Mutations in an antibody Fv directed at a bacterial sulfurtransferase

The antibody covers a largely helical surface of its target, a bacterial sulfurtransferase. Leucine, valine, methionine and alanine form a nonpolar patch there, accompanied by several arginines and a short acidic stretch. Every structure and binding outcome described here is computed, and none comes from experiment.

Target sequence: MSDAPIDQNTGLPEDYGFREEDEITPRETKRRLDASDGLVVIDCREDDELQTSKLDQAVHIPLGRLVNEVDDVADDLPSGKDTPTVILCRTGRRSLMAALALRRMGFTDIKSVAGGIDLWARDIDTTLKRY

Starting Fv: VH: EVQLLESGGGLVQPGGSLRLSCAASGFTVSDYVMTWVRQAPGKGLEWVSSISGSGGNTYYADSVKGRFTISRDNSKNTLYLQMNSLRAEDTAVYYCAKLDDYSEYGGAIDLWGRGTLVTVSS VL: DIQMTQSPSSLSASVGDRVTITCRASQSSGVVVNWYQQKPGKAPKLLIYAISSLESGVPSRFSGSGSGTDFTLTISSLQPEDFATYYCQQNFSGRFTFGQGTKLEIK

Here is the predicted structure of the unmutated complex.
């Protein structure tokens, strides 16, 4: 997990290997949520991780359910697998794998939130507890 | 410094028992999935067991289920593997390893210990 | 369990060559692959995670890709220090599966 200084222009740690096709920054995620443009944020962490910190606007779907019950999950989304969706986890690694997996299962507009809730706590909402 | 250090390996007779320890430094073991991976001499990597970050979920390869027990002591920041009913085919270097996240679903092993050799021989 | 089948089992190549190692999963749904390098007498180290992301400190001559059930590790210009055994791995079900390994020897 990186503790590198955050680049003030991007909101990413200086050593972060950002994947433009597969990831979205916390800042861009926040902007889209504030704009109410239909973006769904899925928090794919385990139940007990949310007790430490969570984003109130995120839908909680643990990773196991997300990938094993993908059709049921998609049925609950506004536009199914076409819903603009981003996946959030602790540090971005778990959610990156989830986004790649769901894309291969037919999601057409899906990305992972770079740095997860940890980076969100550093750059977006410093009141969130990090773990 | 972030590291894992295995201990407890050695020579044991078939049917015997050993307990492996893995001391972690530079991070908290309960924040990550911890795992054991073994490698028999001249062979490939074989997953043995994992324990989730909270310690609620444990997983075992079929070859060791019922004989091995993974556990964790958070106050000592230490992972354990209790190996019972050892067989010759359990002879291997045993690596302690850390996944990069809290959940056993997905993730990569981003830190490996140096390994400890277990030899099961009469 | 998801089986991971690597090919080739071994290969020899010269410094400067482009090398490709393939890993095939027994199913495509949800599979995402990581790659590890192991030098003789050493513990493995992570090279590639999430199909194509380089772990910190890994040279850019290493790359990963995947399509369907097929995943590849590529070394664009082989260096002497790349002599090692390479393993693919998945654990999307909570149970880990490694490929059998590919031993890369330098001619």
């Amino acid at each position: 997990m990186s503790d590198a200084p955050i680049d003030q222009n991007t909101g990413l740690p200086e050593d972060y290997g950002f994947r433009e096709e597969d990831e979205i920054t916390p800042r861009e995620t926040k902007r889209r949520l504030d704009a109410s443009d239909g973006l769904v944020v899925i928090d794919c962490r385990e139940d007990d991780e949310l007790q430490t910190s969570k984003l109130d606007q995120a839908v909680h779907i643990p990773l196991g359910r997300l990938v094993n019950e993908v059709d049921d999950v998609a049925d609950d989304l506004p536009s199914g697998k076409d819903t603009p969706t981003v996946i959030l986890c602790r540090t971005g690694r778990r959610s990156l794998m989830a986004a790649l997996a769901l894309r291969r299962m037919g999601f057409t507009d899906i990305k992972s939130v770079a740095g997860g809730i940890d980076l969100w706590a550093r750059d977006i909402d410093t009141t969130l507890k990090r773990y | 410094e972030v590291q894992l250090l295995e201990s407890g390996g050695g020579l044991v007779q078939p049917g015997g028992s050993l307990r492996l320890s893995c001391a972690a430094s530079g991070f908290t073991v309960s924040d990550y999935v911890m795992t054991w991976v073994r490698q028999a001499p001249g062979k490939g990597l074989e997953w043995v067991s994992s324990i989730s970050g909270s310690g609620g979920n444990t997983y075992y390869a079929d070859s060791v289920k019922g004989r091995f027990t993974i556990s964790r002591d958070n106050s000592k920041n230490t992972l354990y593997l209790q190996m019972n009913s050892l067989r010759a085919e359990d002879t291997a270097v045993y690596y302690c390893a850390k996944l990069d996240d809290y959940s056993e679903y997905g993730g990569a092993i981003d830190l490996w210990g140096r390994g400890t050799l277990v030899t099961v021989s009469s | 369990d998801i089986q991971m089948t690597q090919s080739p089992s071994s290969l020899s190549a010269s410094v400067g060559d482009r090398v490709t190692i393939t890993c095939r999963a027994s199913q495509s749904s949800g599979v995402v692959v990581n790659w590890y390098q192991q030098k003789p007498g050493k513990a493995p180290k992570l090279l590639i995670y999430a199909i194509s992301s380089l772990e910190s400190g890994v040279p850019s001559r290493f790359s990963g890709s995947g399509s369907g059930t097929d995943f590849t590790l590529t070394i664009s210009s082989l260096q002497p220090e790349d002599f090692a055994t390479y393993y693919c791995q998945q654990n999307f079900s909570g149970r880990f599966t490694f490929g059998q390994g590919t031993k890369l020897e330098i001619k």

Numbering is sequential along each chain. Binder residues carry the prefix VH or VL, and unprefixed residues belong to the target. Each mutant is compared with the parent sequence, the best design at that point.

The first mutant combines VL A50E and VL S52Q in CDR-L2. VL A50 rests against L96, and both its backbone and VL S52 hydrogen-bond to R19. The mutant is predicted to bind far less tightly than the parent sequence and is set aside. No reliable binding geometry emerges. Longer side chains may crowd this close approach, although the mutations cannot be judged separately.

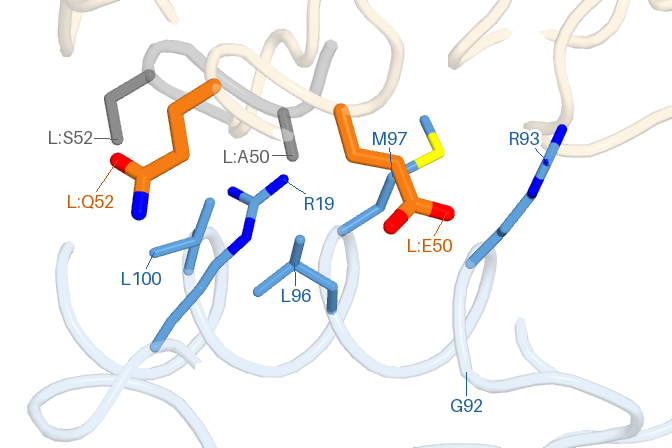
VL A50E and VL S52Q near R19 and L96, with old side chains in gray, new ones in orange and target residues in blue. Dashes in these pictures mark polar contacts in a single prediction; the text goes by what most predictions agree on, which may be fewer bonds.

VH D100G removes a CDR-H3 aspartate that lies against R93 and forms a salt bridge with it. Introducing it sharply lowers predicted affinity, so the aspartate stays. The Fv can no longer be placed with confidence, plausibly because glycine both gives up the charge pair and loosens the loop.

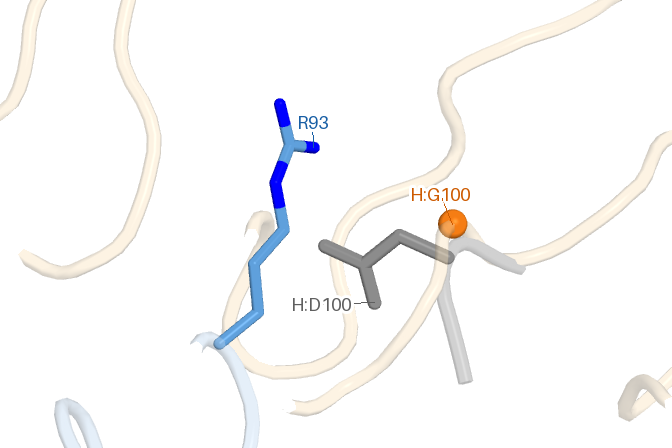
VH D100G beside R93, overlaid on the parent pose.

VH Y102F takes the hydroxyl from a CDR-H3 tyrosine that contacts E46, D48 and E49 and hydrogen-bonds to D48. The mutation is about neutral for modelled binding and is not retained. Phenylalanine keeps the packing without the hydrogen bond, suggesting that this bond contributes little.

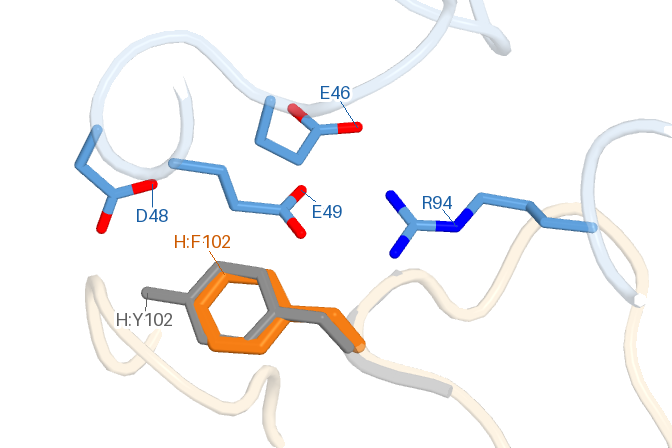
VH Y102F with E46, D48, E49 and R94.

VH D100V replaces the aspartate paired with R93, while VH G107Q enlarges a CDR-H3 glycine that grazes M97. Should both be made, recognition is expected to deteriorate severely, and neither is kept. The resulting geometry is uncertain. Loss of the salt bridge would explain both mutants at VH D100, though glutamine may also be hard to accommodate.

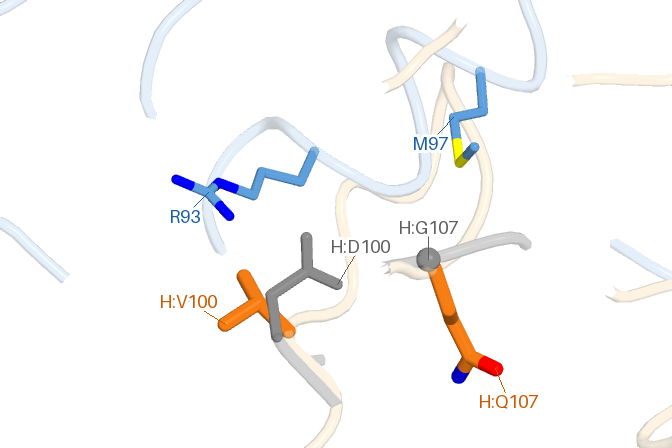
VH D100V and VH G107Q with R93 and M97, overlaid on the parent pose.

VH S54A alters a CDR-H2 serine in marginal contact with D48. The prediction classes it as roughly affinity-neutral, and the parent sequence stands. Alanine makes the same faint contact, so the hydroxyl seems dispensable.

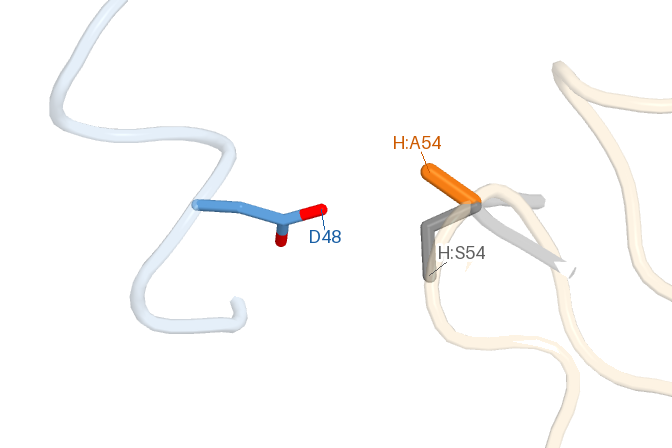
VH S54A beside D48.

VL V31K puts lysine in place of a CDR-L1 valine that brushes R104. The predicted outcome is a loss of affinity, and valine is retained. The model gives no dependable contacts, but repulsion between lysine and R104 is a reasonable inference.

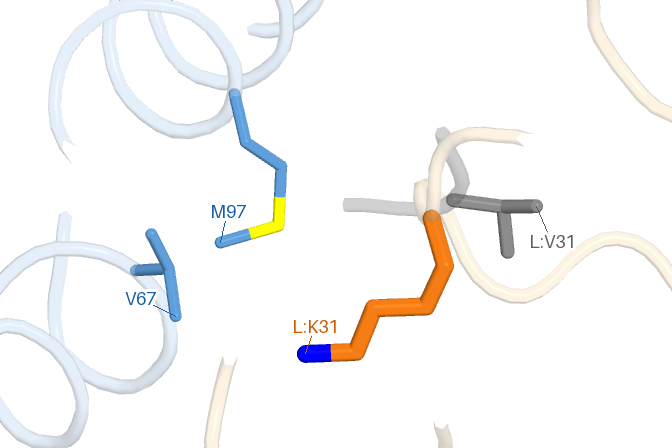
VL V31K with V67 and M97.

VH Y102D replaces the tyrosine lying on the acidic stretch, and VL S93K changes a CDR-L3 serine with no consistent target contact. This mutant is predicted to bind more tightly and becomes the parent sequence. VL K93 now lies against V67 and N68, whereas VH D102 loses the ring's contacts and sits near the like-charged E49. The reach of lysine may outweigh an awkward aspartate, but neither mutation is tested alone.

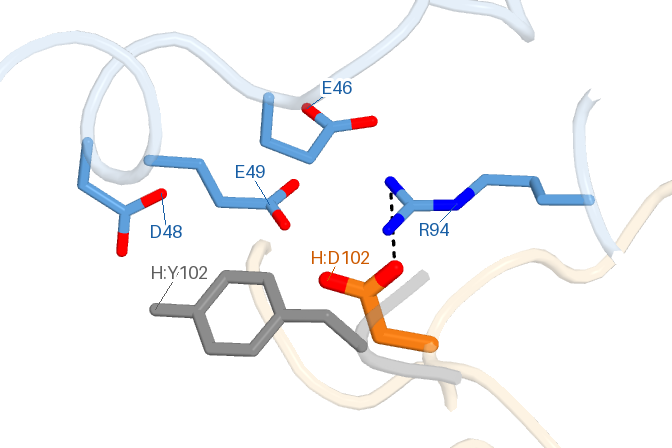
VH Y102D with E46, D48, E49 and R94.

The next mutant pairs VH Y105K with VL S52N. The CDR-H3 tyrosine covers L63 and G64 and hydrogen-bonds to N68, while the serine bonds to R19. Introducing the pair greatly reduces computed affinity, and it is discarded. No trustworthy pose is found. Lysine is probably a poor substitute for a ring on nonpolar surface, and asparagine may disturb the bond to R19.

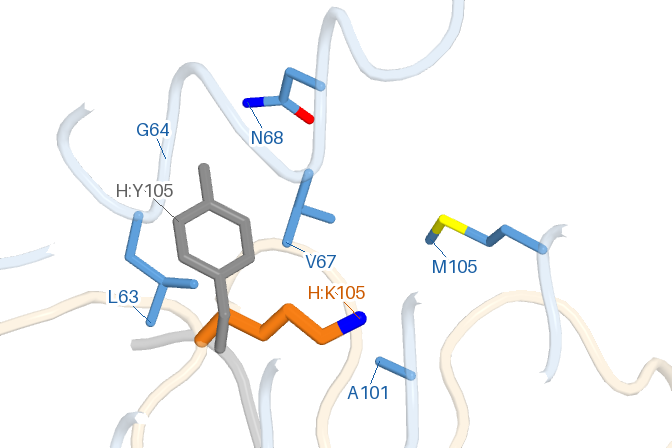
VH Y105K near L63, G64 and N68, overlaid on the parent pose.

VL V32I enlarges a CDR-L1 valine seated on M97, L100 and A101, and VL I51N replaces a CDR-L2 isoleucine that skims L100 and R104. Together they are unfavorable for predicted binding and are dropped. VL I32 keeps L100 and A101 but loses M97, and VL N51 only just reaches R19. The Fv shifts, separating VH D101 and VH S103 from R94, and VH D102 from E49. Extra bulk at a snug site could cause this movement, though the asparagine may share responsibility.

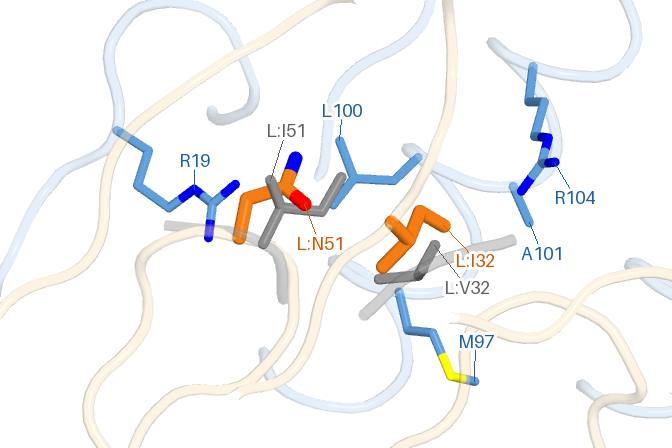
VL V32I and VL I51N with R19, M97, L100, A101 and R104.

VL S53E changes a CDR-L2 serine hydrogen-bonded to R19, and VL K93I replaces the lysine against V67 and N68. If both are made, modelled recognition deteriorates markedly, so the parent sequence is unchanged. Glutamate might seem suited to an arginine, and without a credible pose the contacts cannot explain the loss or assign it to either mutation.

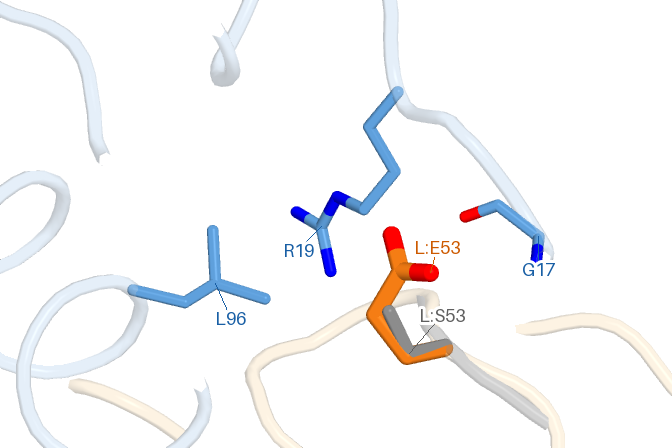
VL S53E near R19 and L96, overlaid on the parent pose.

VL I51D returns to the isoleucine lightly touching L100 and R104. The mutant is computed to be affinity-enhancing and becomes the parent sequence. Aspartate forms a salt bridge with R104, probably turning a loose contact into a useful charge pair. Elsewhere, VH Y105 gains contact with M97 and VH D102 moves clear of E49, while VL V32 leaves A101 and the VL G68 backbone loses its hydrogen bond to R104.

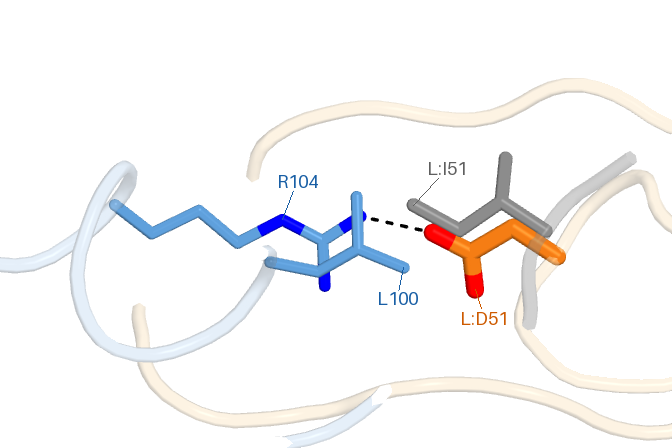
VL I51D with L100 and R104.

VL V31W and VL S53Y introduce aromatic rings where the valine backbone now hydrogen-bonds to R104 and the serine to R19. The prediction is essentially no change in affinity, and neither is adopted. Tryptophan contacts V67 and A101, while tyrosine lies against R19, D22 and L96 and hydrogen-bonds to D22. VH D31 gains a salt bridge to R90 and VH S54 engages E46 and D48, but VH Y105 leaves M97 and VL A50 loses its bond to R19. These gains and losses may cancel.

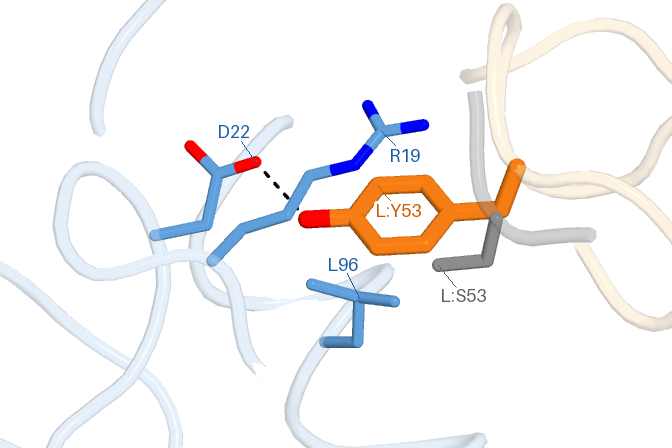
VL S53Y with R19, D22 and L96.

VH D101E lengthens the CDR-H3 aspartate that contacts R94 and forms a salt bridge with it. The mutant is predicted to bind about as tightly as the parent sequence, which is kept. Glutamate preserves those interactions, touches R93 and hydrogen-bonds to T91. The charge apparently matters more than the added reach.

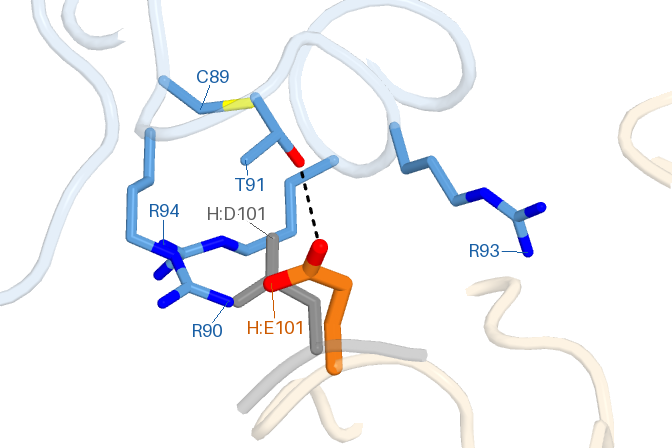
VH D101E with T91, R93 and R94.

VH G106Y and VH D110E both lie in CDR-H3, where the glycine scarcely meets M97 and the aspartate has no stable target contact. Introducing them raises predicted affinity, and both are carried forward. Tyrosine spreads over V67, M97 and A101, and glutamate forms a salt bridge with R93. VL Y49 and VL A50 gain contact with M97 as VH Y105 relinquishes it, and VL V32 regains A101. Nonpolar burial and charge pairing could each contribute, in unknown shares.

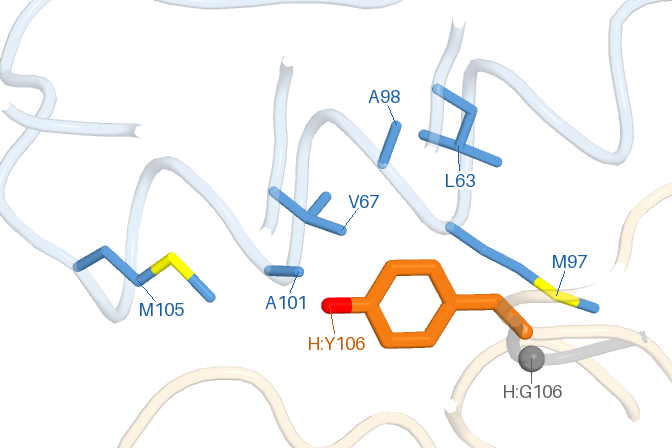
VH G106Y with V67, M97 and A101.

This last mutant is the best overall. It carries VH Y102D, VH G106Y, VH D110E, VL I51D and VL S93K, has a confidently modelled interface, and is predicted to bind far better than the starting Fv.

Final Fv: VH: EVQLLESGGGLVQPGGSLRLSCAASGFTVSDYVMTWVRQAPGKGLEWVSSISGSGGNTYYADSVKGRFTISRDNSKNTLYLQMNSLRAEDTAVYYCAKLDDDSEYYGAIELWGRGTLVTVSS VL: DIQMTQSPSSLSASVGDRVTITCRASQSSGVVVNWYQQKPGKAPKLLIYADSSLESGVPSRFSGSGSGTDFTLTISSLQPEDFATYYCQQNFKGRFTFGQGTKLEIK

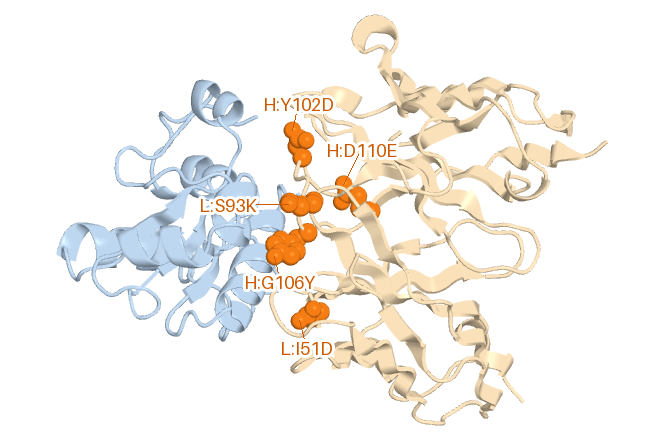
The final complex, with the target in pale blue, the binder in pale orange and side chains that differ from the start as orange spheres.

Against this target, the predictions favor acidic side chains facing particular arginines: VH D100, VH E110 and VL E55 at R93, aspartate or glutamate at VH 101 for R94, and VL D51 at R104. They also favor aromatic or compact nonpolar cover for the patch around L63, V67, M97 and A101, supplied by VH Y105, VH Y106, VL V32 and VL F92. R19 is met by the small residues VL A50, VL S52 and VL S53, although tyrosine at VL 53 is tolerated in one pairing. The hydroxyls of VH S54 and VH Y102 appear unnecessary.

The predictions disfavor removing the acid at VH 100 or placing lysine at VL 31. With less certainty, because the mutations come in pairs, they also disfavor glutamate or amide side chains at the small positions facing R19, lysine at VH 105 and extra bulk at VL 32. Added contacts alone do not ensure higher predicted affinity.